Fitting a nanobody to an arginine-rich helical surface

The site in question offers a binder an awkward mixture. Several arginines crowd along one helix, with a leucine among them and a phenylalanine in the loop beyond, while acidic residues and lysines lie nearby. A partner has to cover the greasy side chains without stranding the charges around them. The target is a DUF2087 domain-containing protein from Schistocephalus solidus, possibly just one domain of it, and the binder is a 113-residue nanobody. Every structure and every change in binding described here is a prediction, and none has been measured.

Target sequence: MPWVARAALKSRRQHAGKSVVDFQRHLRVLAWQAYPNESLTELEVRILEKFVDGISRPEIRRQFLRDFPSSRKVALDIARREEAIYTACPLVQVSFPSSFGCH

Starting nanobody: DVQLQASGGGSVQAGGSLRLSCVASQNIDLFEIMGWYRQVPGSQRERVALIHDGKTNYAGSVEGRFTISRDNAKNSIYLQMNNLKPEDSAVYYCRALDDGDYWGQGTQVTVSS

This is the structural model for those sequences.
């Protein structure tokens, strides 16, 4: 079972149509199954790193790589905010300044 | 296409030092983000150090011991690894990002107690 969960975790990416909340929830389940003997602190690091690497939107991933989140929860909060912006206003994805630019 | 060549791995005793190098086939000024990752067999690849516009970030397990640097004249980035521990043993990969996402060949680091 851990071997199967490790393989699944290694390949896991955010699929089209899945929210960042659902994606991170699945990563937490897989990480716990893949590494049952690791501490909660070690698992939180694995989940955070895989969340950053597997997130579907490249602009959110680059934001994380520029300024790496301090925790899994901080990363989720940032990703949720960015997802809501892109879902509600597709034109935000065009290279606008950090100010509002939704048309 | 972009090619990244990592080197400088080897075997050292705990407490020792190594310096990894990554040479790019293109001018590294073109890459927004560059850095180092490592992988132990059976585990996912993990971030070690990234550099973006002169700013650096490190995994907590290596902070204070490892230093990433960039030398545009040599078209290279480096990872100075000091006070090495057995848990630092891994294959180390360099990464570069612009519009694309590029990975180098790994270089093995082995730290014996």
């Amino acid at each position: 079972m851990p071997w199967v969960a490790r393989a699944a975790l290694k390949s896991r990416r955010q699929h089209a149509g899945k929210s960042v909340v659902d994606f991170q929830r699945h990563l937490r389940v897989l990480a716990w199954q893949a590494y049952p003997n690791e501490s909660l602190t070690e698992l939180e690091v694995r989940i955070l790193e895989k969340f950053v690497d597997g997130i579907s939107r490249p602009e959110i991933r680059r934001q994380f790589l520029r300024d790496f989140p301090s925790s899994r929860k901080v990363a989720l909060d940032i990703a949720r905010r960015e997802e809501a912006i892109y879902t509600a206003c597709p034109l935000v994805q065009v290279s606008f300044p950090s100010s509002f630019g939704c048309h | 296409d972009v090619q990244l060549q990592a080197s400088g791995g080897g075997s050292v005793q705990a407490g020792g030092s190594l310096r990894l190098s990554c040479v790019a086939s293109q001018n590294i000024d073109l890459f927004e983000i560059m850095g180092w990752y490592r992988q132990v067999p059976g585990s996912q690849r993990e971030r070690v150090a990234l550099i973006h516009d002169g700013k650096t970030n490190y995994a907590g397990s290596v902070e204070g011991r490892f230093t990433i640097s960039r030398d545009n004249a040599k078209n290279s980035i480096y990872l100075q690894m000091n006070n090495l521990k057995p848990e630092d043993s891994a294959v180390y990969y360099c990464r570069a990002l612009d519009d694309g996402d590029y990975w180098g060949q790994g270089t093995q680091v082995t730290v014996s107690s």

Numbering runs sequentially along each chain and follows no antibody scheme. In the starting model, the target's L65 is covered by the binder's I33 in CDR1 and L50 in CDR2, and its backbone hydrogen bonds to N57 of CDR2. The target's R66 forms a salt bridge with the binder's E32 and rests against H52. Framework R47 pairs with the target's E49 and joins N57 against the target's F68. From CDR3, L97 and D98 meet the target's R62, and R95 sits near its R61. This design is the current lead until a variant displaces it.

The first swap is D98V, and predicted affinity falls sharply. The CDR3 aspartate hydrogen bonds through its backbone to the target's R62, whereas with valine the model finds no convincing way to dock. Valine has the same backbone atoms, so the harm may be indirect, perhaps through a change in the loop's preferred shape.

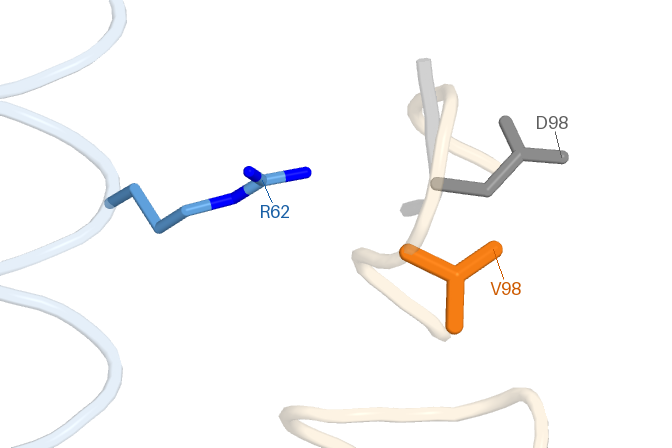
D98V beside the target's R62, with the old side chain in gray, the new one in orange and target residues in blue. Dashes in these pictures mark polar contacts in a single prediction; some don't hold up in repeat predictions, and the text doesn't count them.

D98Q, at the same position, is predicted to bind much worse. Glutamine keeps the side chain polar, yet the complex that held the backbone bond to the target's R62 is again unreliable. Polarity alone is evidently not what this position needs.

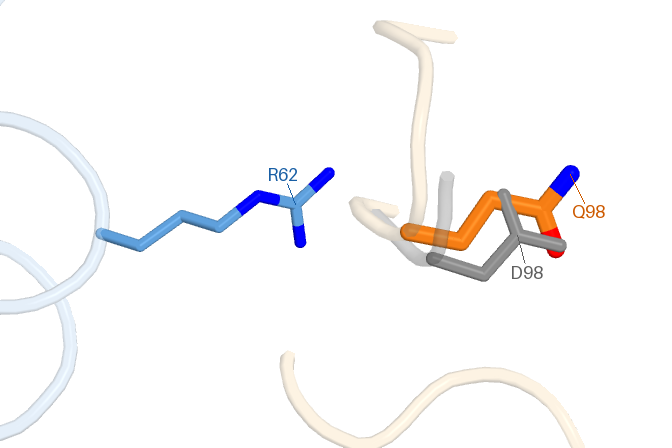
D98Q and the target's R62.

With I33M in CDR1, computed binding goes down a long way. Isoleucine lies against the target's L65, and methionine leaves no trustworthy complex to inspect. Both are hydrophobic, which suggests that the compact, branched shape matters here.

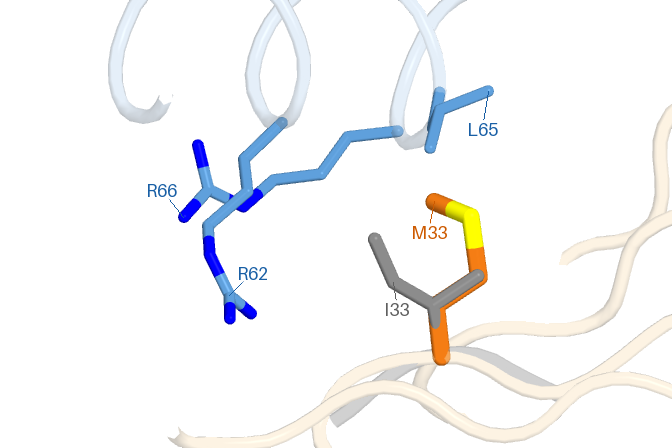
I33M with the target's R62, L65 and R66.

R95F, at the base of CDR3, is predicted to bind better and becomes the current lead. The old arginine put a positive charge close to the target's R61. Phenylalanine removes it and settles against the target's L65, while the binder's D101 gains a salt bridge to R61. Relief of repulsion, added nonpolar contact and the new ion pair probably all contribute.

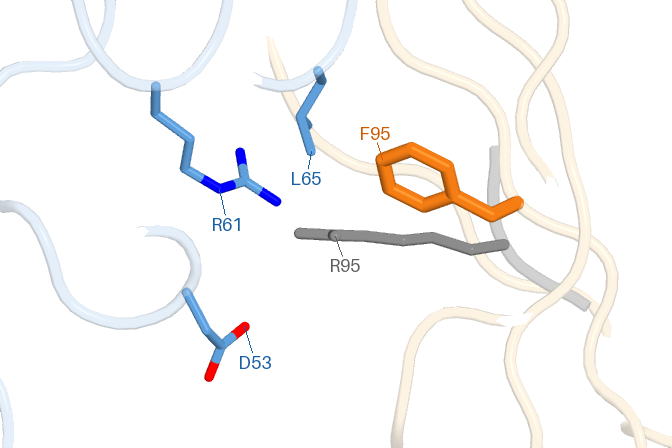
R95F among the target's D53, R61 and L65.

The E32W variant is far less likely to bind, by the model. In the current lead this CDR1 glutamate forms salt bridges with the target's R62 and R66. Tryptophan can stack on arginine in other settings, but it is bulky and uncharged, and no dependable binding mode emerges here.

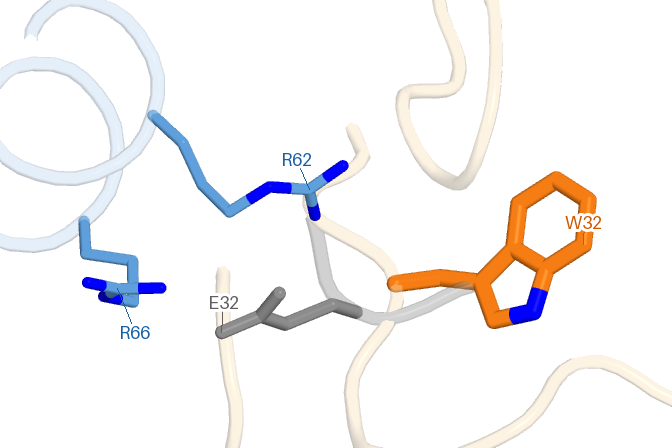
E32W next to the target's R62 and R66.

For E32D, predicted affinity rises, and the swap joins R95F in the current lead. Aspartate keeps the salt bridges to the target's R62 and R66 and also nestles against R62. Being one methylene shorter, it may hold the same charge in a snugger fit with less flexibility to give up.

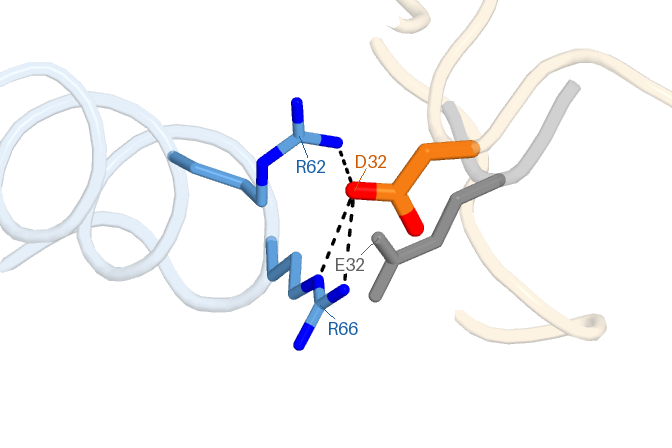
E32D with the target's R62 and R66.

G100S leaves computed binding essentially unchanged. Neither glycine nor serine at this CDR3 position makes lasting contact with the target, so the added hydroxyl seems to have little to do. The current lead keeps its glycine.

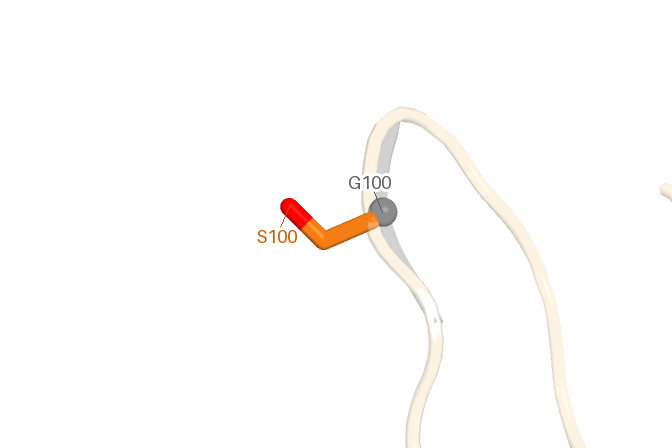
G100S, with no target residue near enough to be drawn.

The next variant combines D32N, I33R, N57L and D98Y, and it is predicted to bind much worse, with no reliable placement on the target. It neutralizes the acid facing the target's R62 and R66 and puts a positive charge where isoleucine touches L65 and R66. It also removes the amide that bonds to the backbone of L65 and alters the sensitive CDR3 position. Any of these could be responsible.

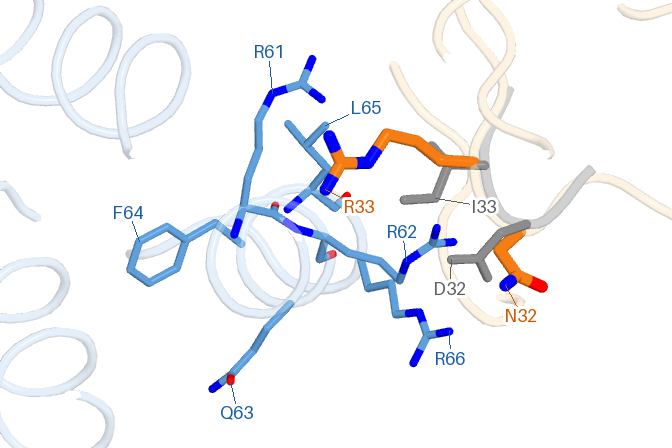
I33R and D32N along the target's R61 to R66.

With L97S in CDR3, predicted affinity falls, and the current lead stands. Leucine only grazes the target's R61, R62 and L65, and serine makes no steady contact at all. More telling, the binder's D32 loses both its packing and its salt bridge with R62. The leucine may therefore help hold that arginine where the aspartate can reach it.

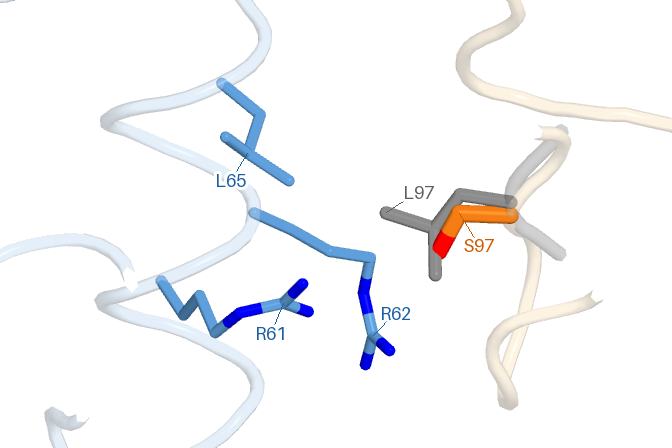
L97S near the target's R61, R62 and L65.

L30D, D32E, I33P and F95R together send computed binding steeply down, and the docking becomes uncertain. Two swaps undo the earlier gains, but the starting design docked with those residues, so the others are plausibly involved too. The binder's L30 has no steady target contact, while proline at 33 would constrain CDR1 just where it meets the target's L65 and R66. Their effects cannot be separated.

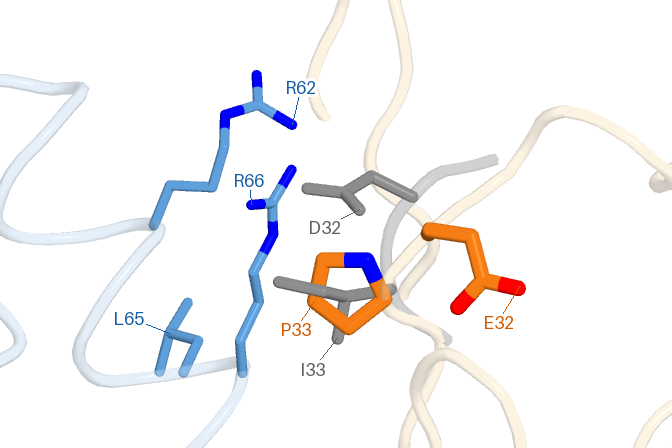
I33P and D32E with the target's R62, L65 and R66.

A variant carrying D32I, I33F, H52Y and D101W is much less likely to bind, by the model, which cannot place it with confidence. The acids that pair with the target's R61, R62 and R66 are gone, and larger rings replace the residues lying against L65 and R66. Lost charge pairing and crowding are both reasonable explanations.

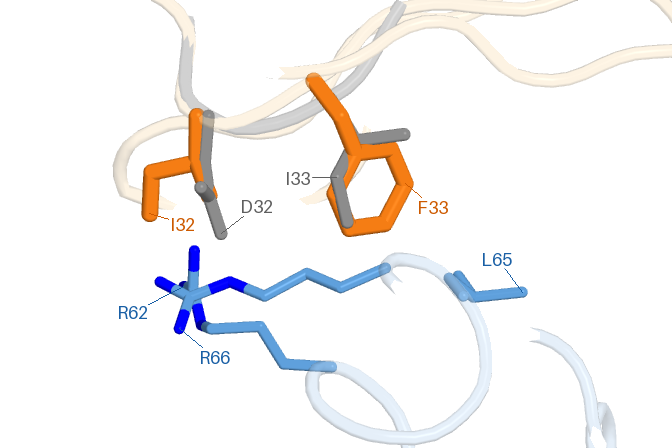
D32I and I33F with the target's R62, L65 and R66.

F95I brings a large drop in predicted affinity. Phenylalanine rests on the target's L65, and isoleucine, though also hydrophobic, gives no credible complex. Even arginine allowed docking here, so losing the ring is not the whole story. Branching close to the backbone may fit poorly at the base of CDR3.

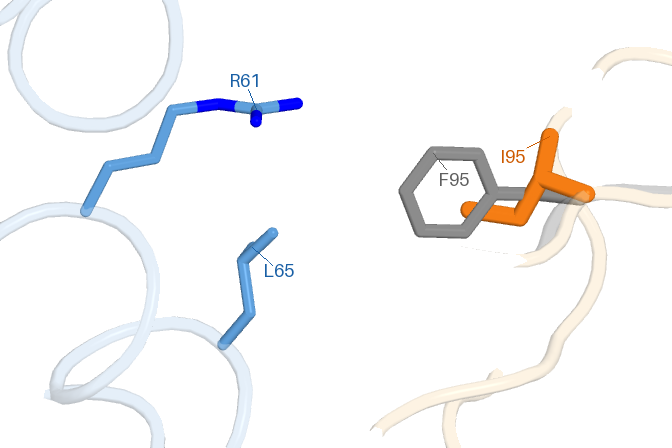
F95I near the target's R61 and L65.

D32Q is predicted to bind far worse. Glutamine can donate and accept hydrogen bonds but cannot replace aspartate's salt bridges to the target's R62 and R66, and the model loses its hold on the complex. Since the similarly sized glutamate did dock, the missing charge is the likely cause.

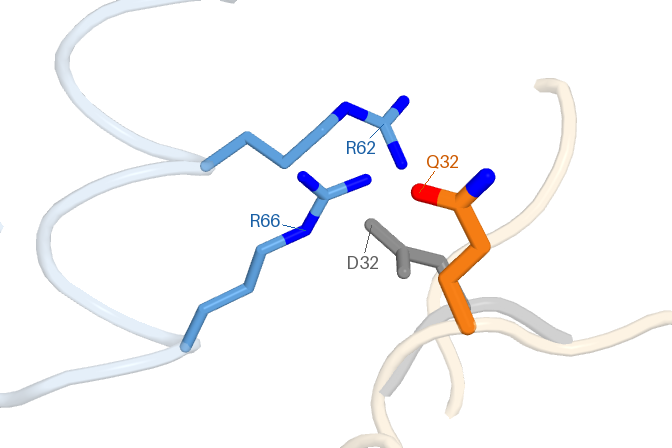
D32Q facing the target's R62 and R66.

After N57P in CDR2, computed binding goes down heavily and no clear binding mode remains. Asparagine hydrogen bonds to the backbone of the target's L65 and lies against F68. Proline has no hydrogen bond donor and restricts the chain, so it could spoil both the contact and the local structure.

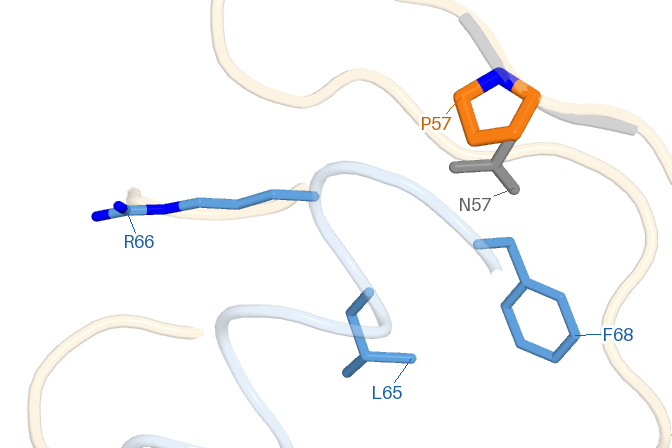
N57P with the target's L65, R66 and F68.

D32K makes the nanobody far less likely to bind, by the model. Lysine would bring a positive charge to the spot where aspartate pairs with the target's R62 and R66. The absence of any convincing complex fits a switch from attraction to repulsion.

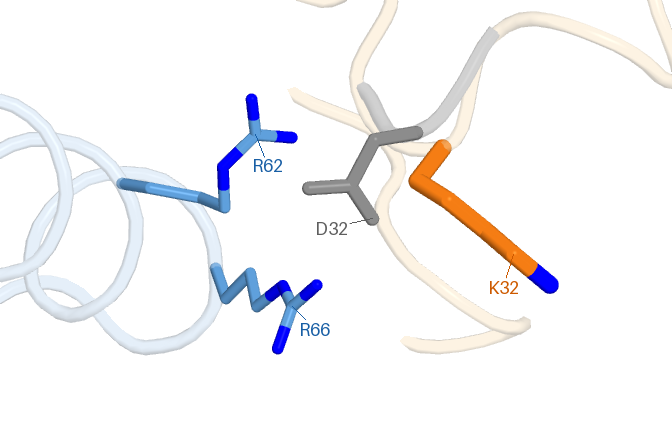
D32K beside the target's R62 and R66.

With T56A, D98P, D99E and G100S together, predicted affinity rises, and all four pass into the current lead. The binder's positions 56 and 100 still make no steady contact, and E99 only brushes the target's R62, as D99 did. P98 keeps the backbone hydrogen bond to R62, presumably through its carbonyl, so an acid is not essential at 98. The gains appear at unchanged residues: the binder's I33 and L97 now press against R62, and L97 adds a backbone hydrogen bond to it. Proline may set CDR3 in a shape that valine and glutamine do not favor, but no swap can take the credit alone, and G100S by itself made no real difference.

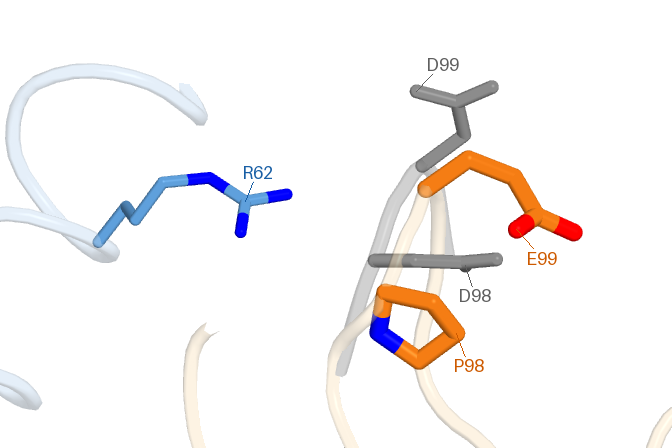
D98P and D99E with the target's R62.

The combination of D32Y, I33V, N57D and F95M is predicted to bind much worse, and its position on the target is undetermined. It gives up the acid facing the target's R62 and R66, changes both I33 and F95 over the target's L65, and replaces an amide donor with a carboxylate. Losing the acid might suffice, so this says little about the other swaps individually.

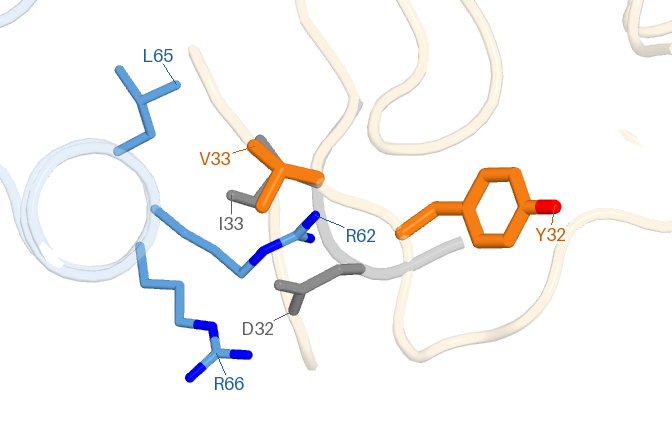
I33V and D32Y with the target's R62, L65 and R66.

For N57V, F95Y, L97D and P98Q, computed binding drops a great deal, with no dependable structure. The swaps affect the binder's bond to the backbone of the target's L65, the ring resting on that leucine, and the CDR3 stretch that holds R62. An extra acid near the arginines does not rescue the combination, though its own effect is unknown.

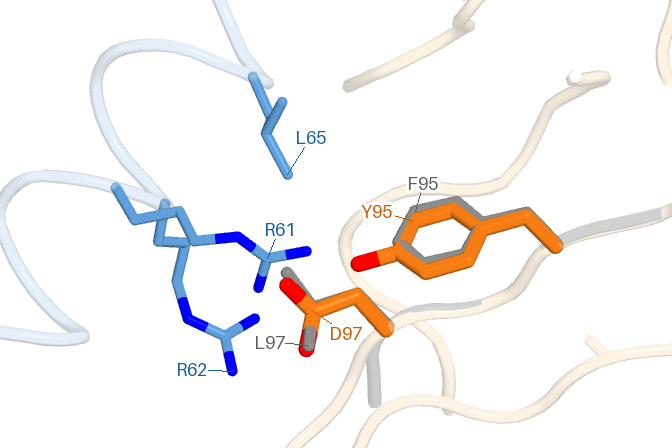
L97D and F95Y near the target's R61, R62 and L65.

F95L, L97Q, P98V and D101F together cause a steep fall in predicted affinity, and the model offers no firm docking. These CDR3 swaps remove the ring on the target's L65, the leucine and proline beside R62, and the acid paired with R61. The damage cannot be assigned to any one of them.

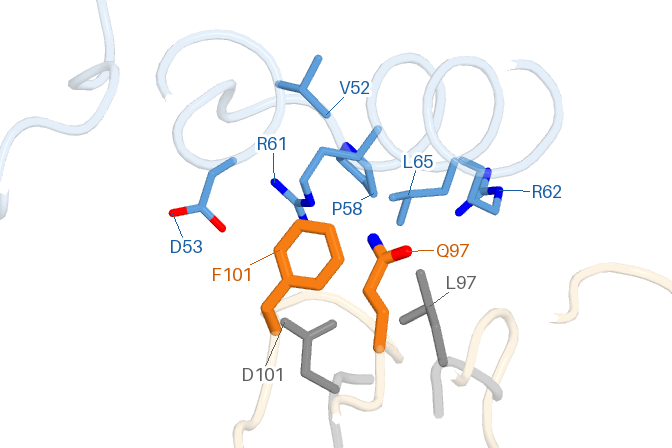
L97Q and D101F with target residues including D53, R61, R62 and L65.

The best design overall carries E32D, T56A, R95F, D98P, D99E and G100S. It is predicted to bind far better than the starting nanobody, and its interface is modelled with confidence.

Final nanobody: DVQLQASGGGSVQAGGSLRLSCVASQNIDLFDIMGWYRQVPGSQRERVALIHDGKANYAGSVEGRFTISRDNAKNSIYLQMNNLKPEDSAVYYCFALPESDYWGQGTQVTVSS

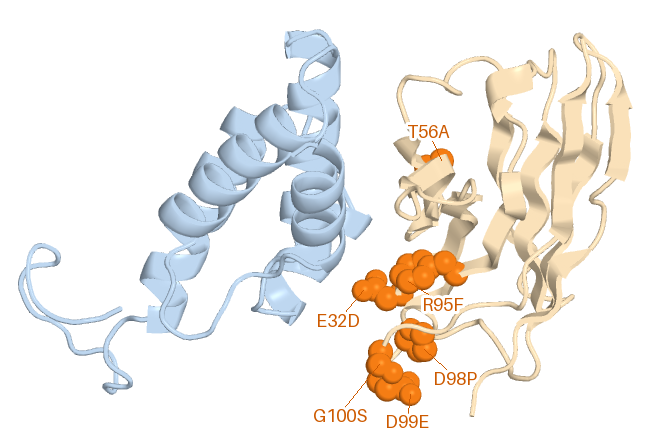
The final complex, with the target in pale blue, the binder in pale orange and the side chains that differ from the start as orange spheres.

The predictions favor a binder that covers the target's L65 with well-fitted nonpolar side chains and answers the surrounding arginines with acids. On the binder, that means isoleucine at 33 and phenylalanine at 95, alongside L50. Position 32 needs a negative charge for the target's R62 and R66, preferably aspartate, and D101 supplies one for R61. Leucine at 97 is favored next to R62, and proline at 98 suits that stretch in the company of the swaps it came with. Asparagine at 57 links the backbone of the target's L65 with its F68. The binder's H52 on R66, R47 on E49 and F68, and Q44 on K50 complete the modelled interface, although none is tested alone.

The predictions disfavor positive charge facing the target's arginines, a neutral residue at the binder's position 32, serine at 97, proline at 57, and valine or glutamine at 98. They also warn against treating hydrophobic residues as interchangeable, since methionine at 33 and isoleucine at 95 each sharply reduce computed binding.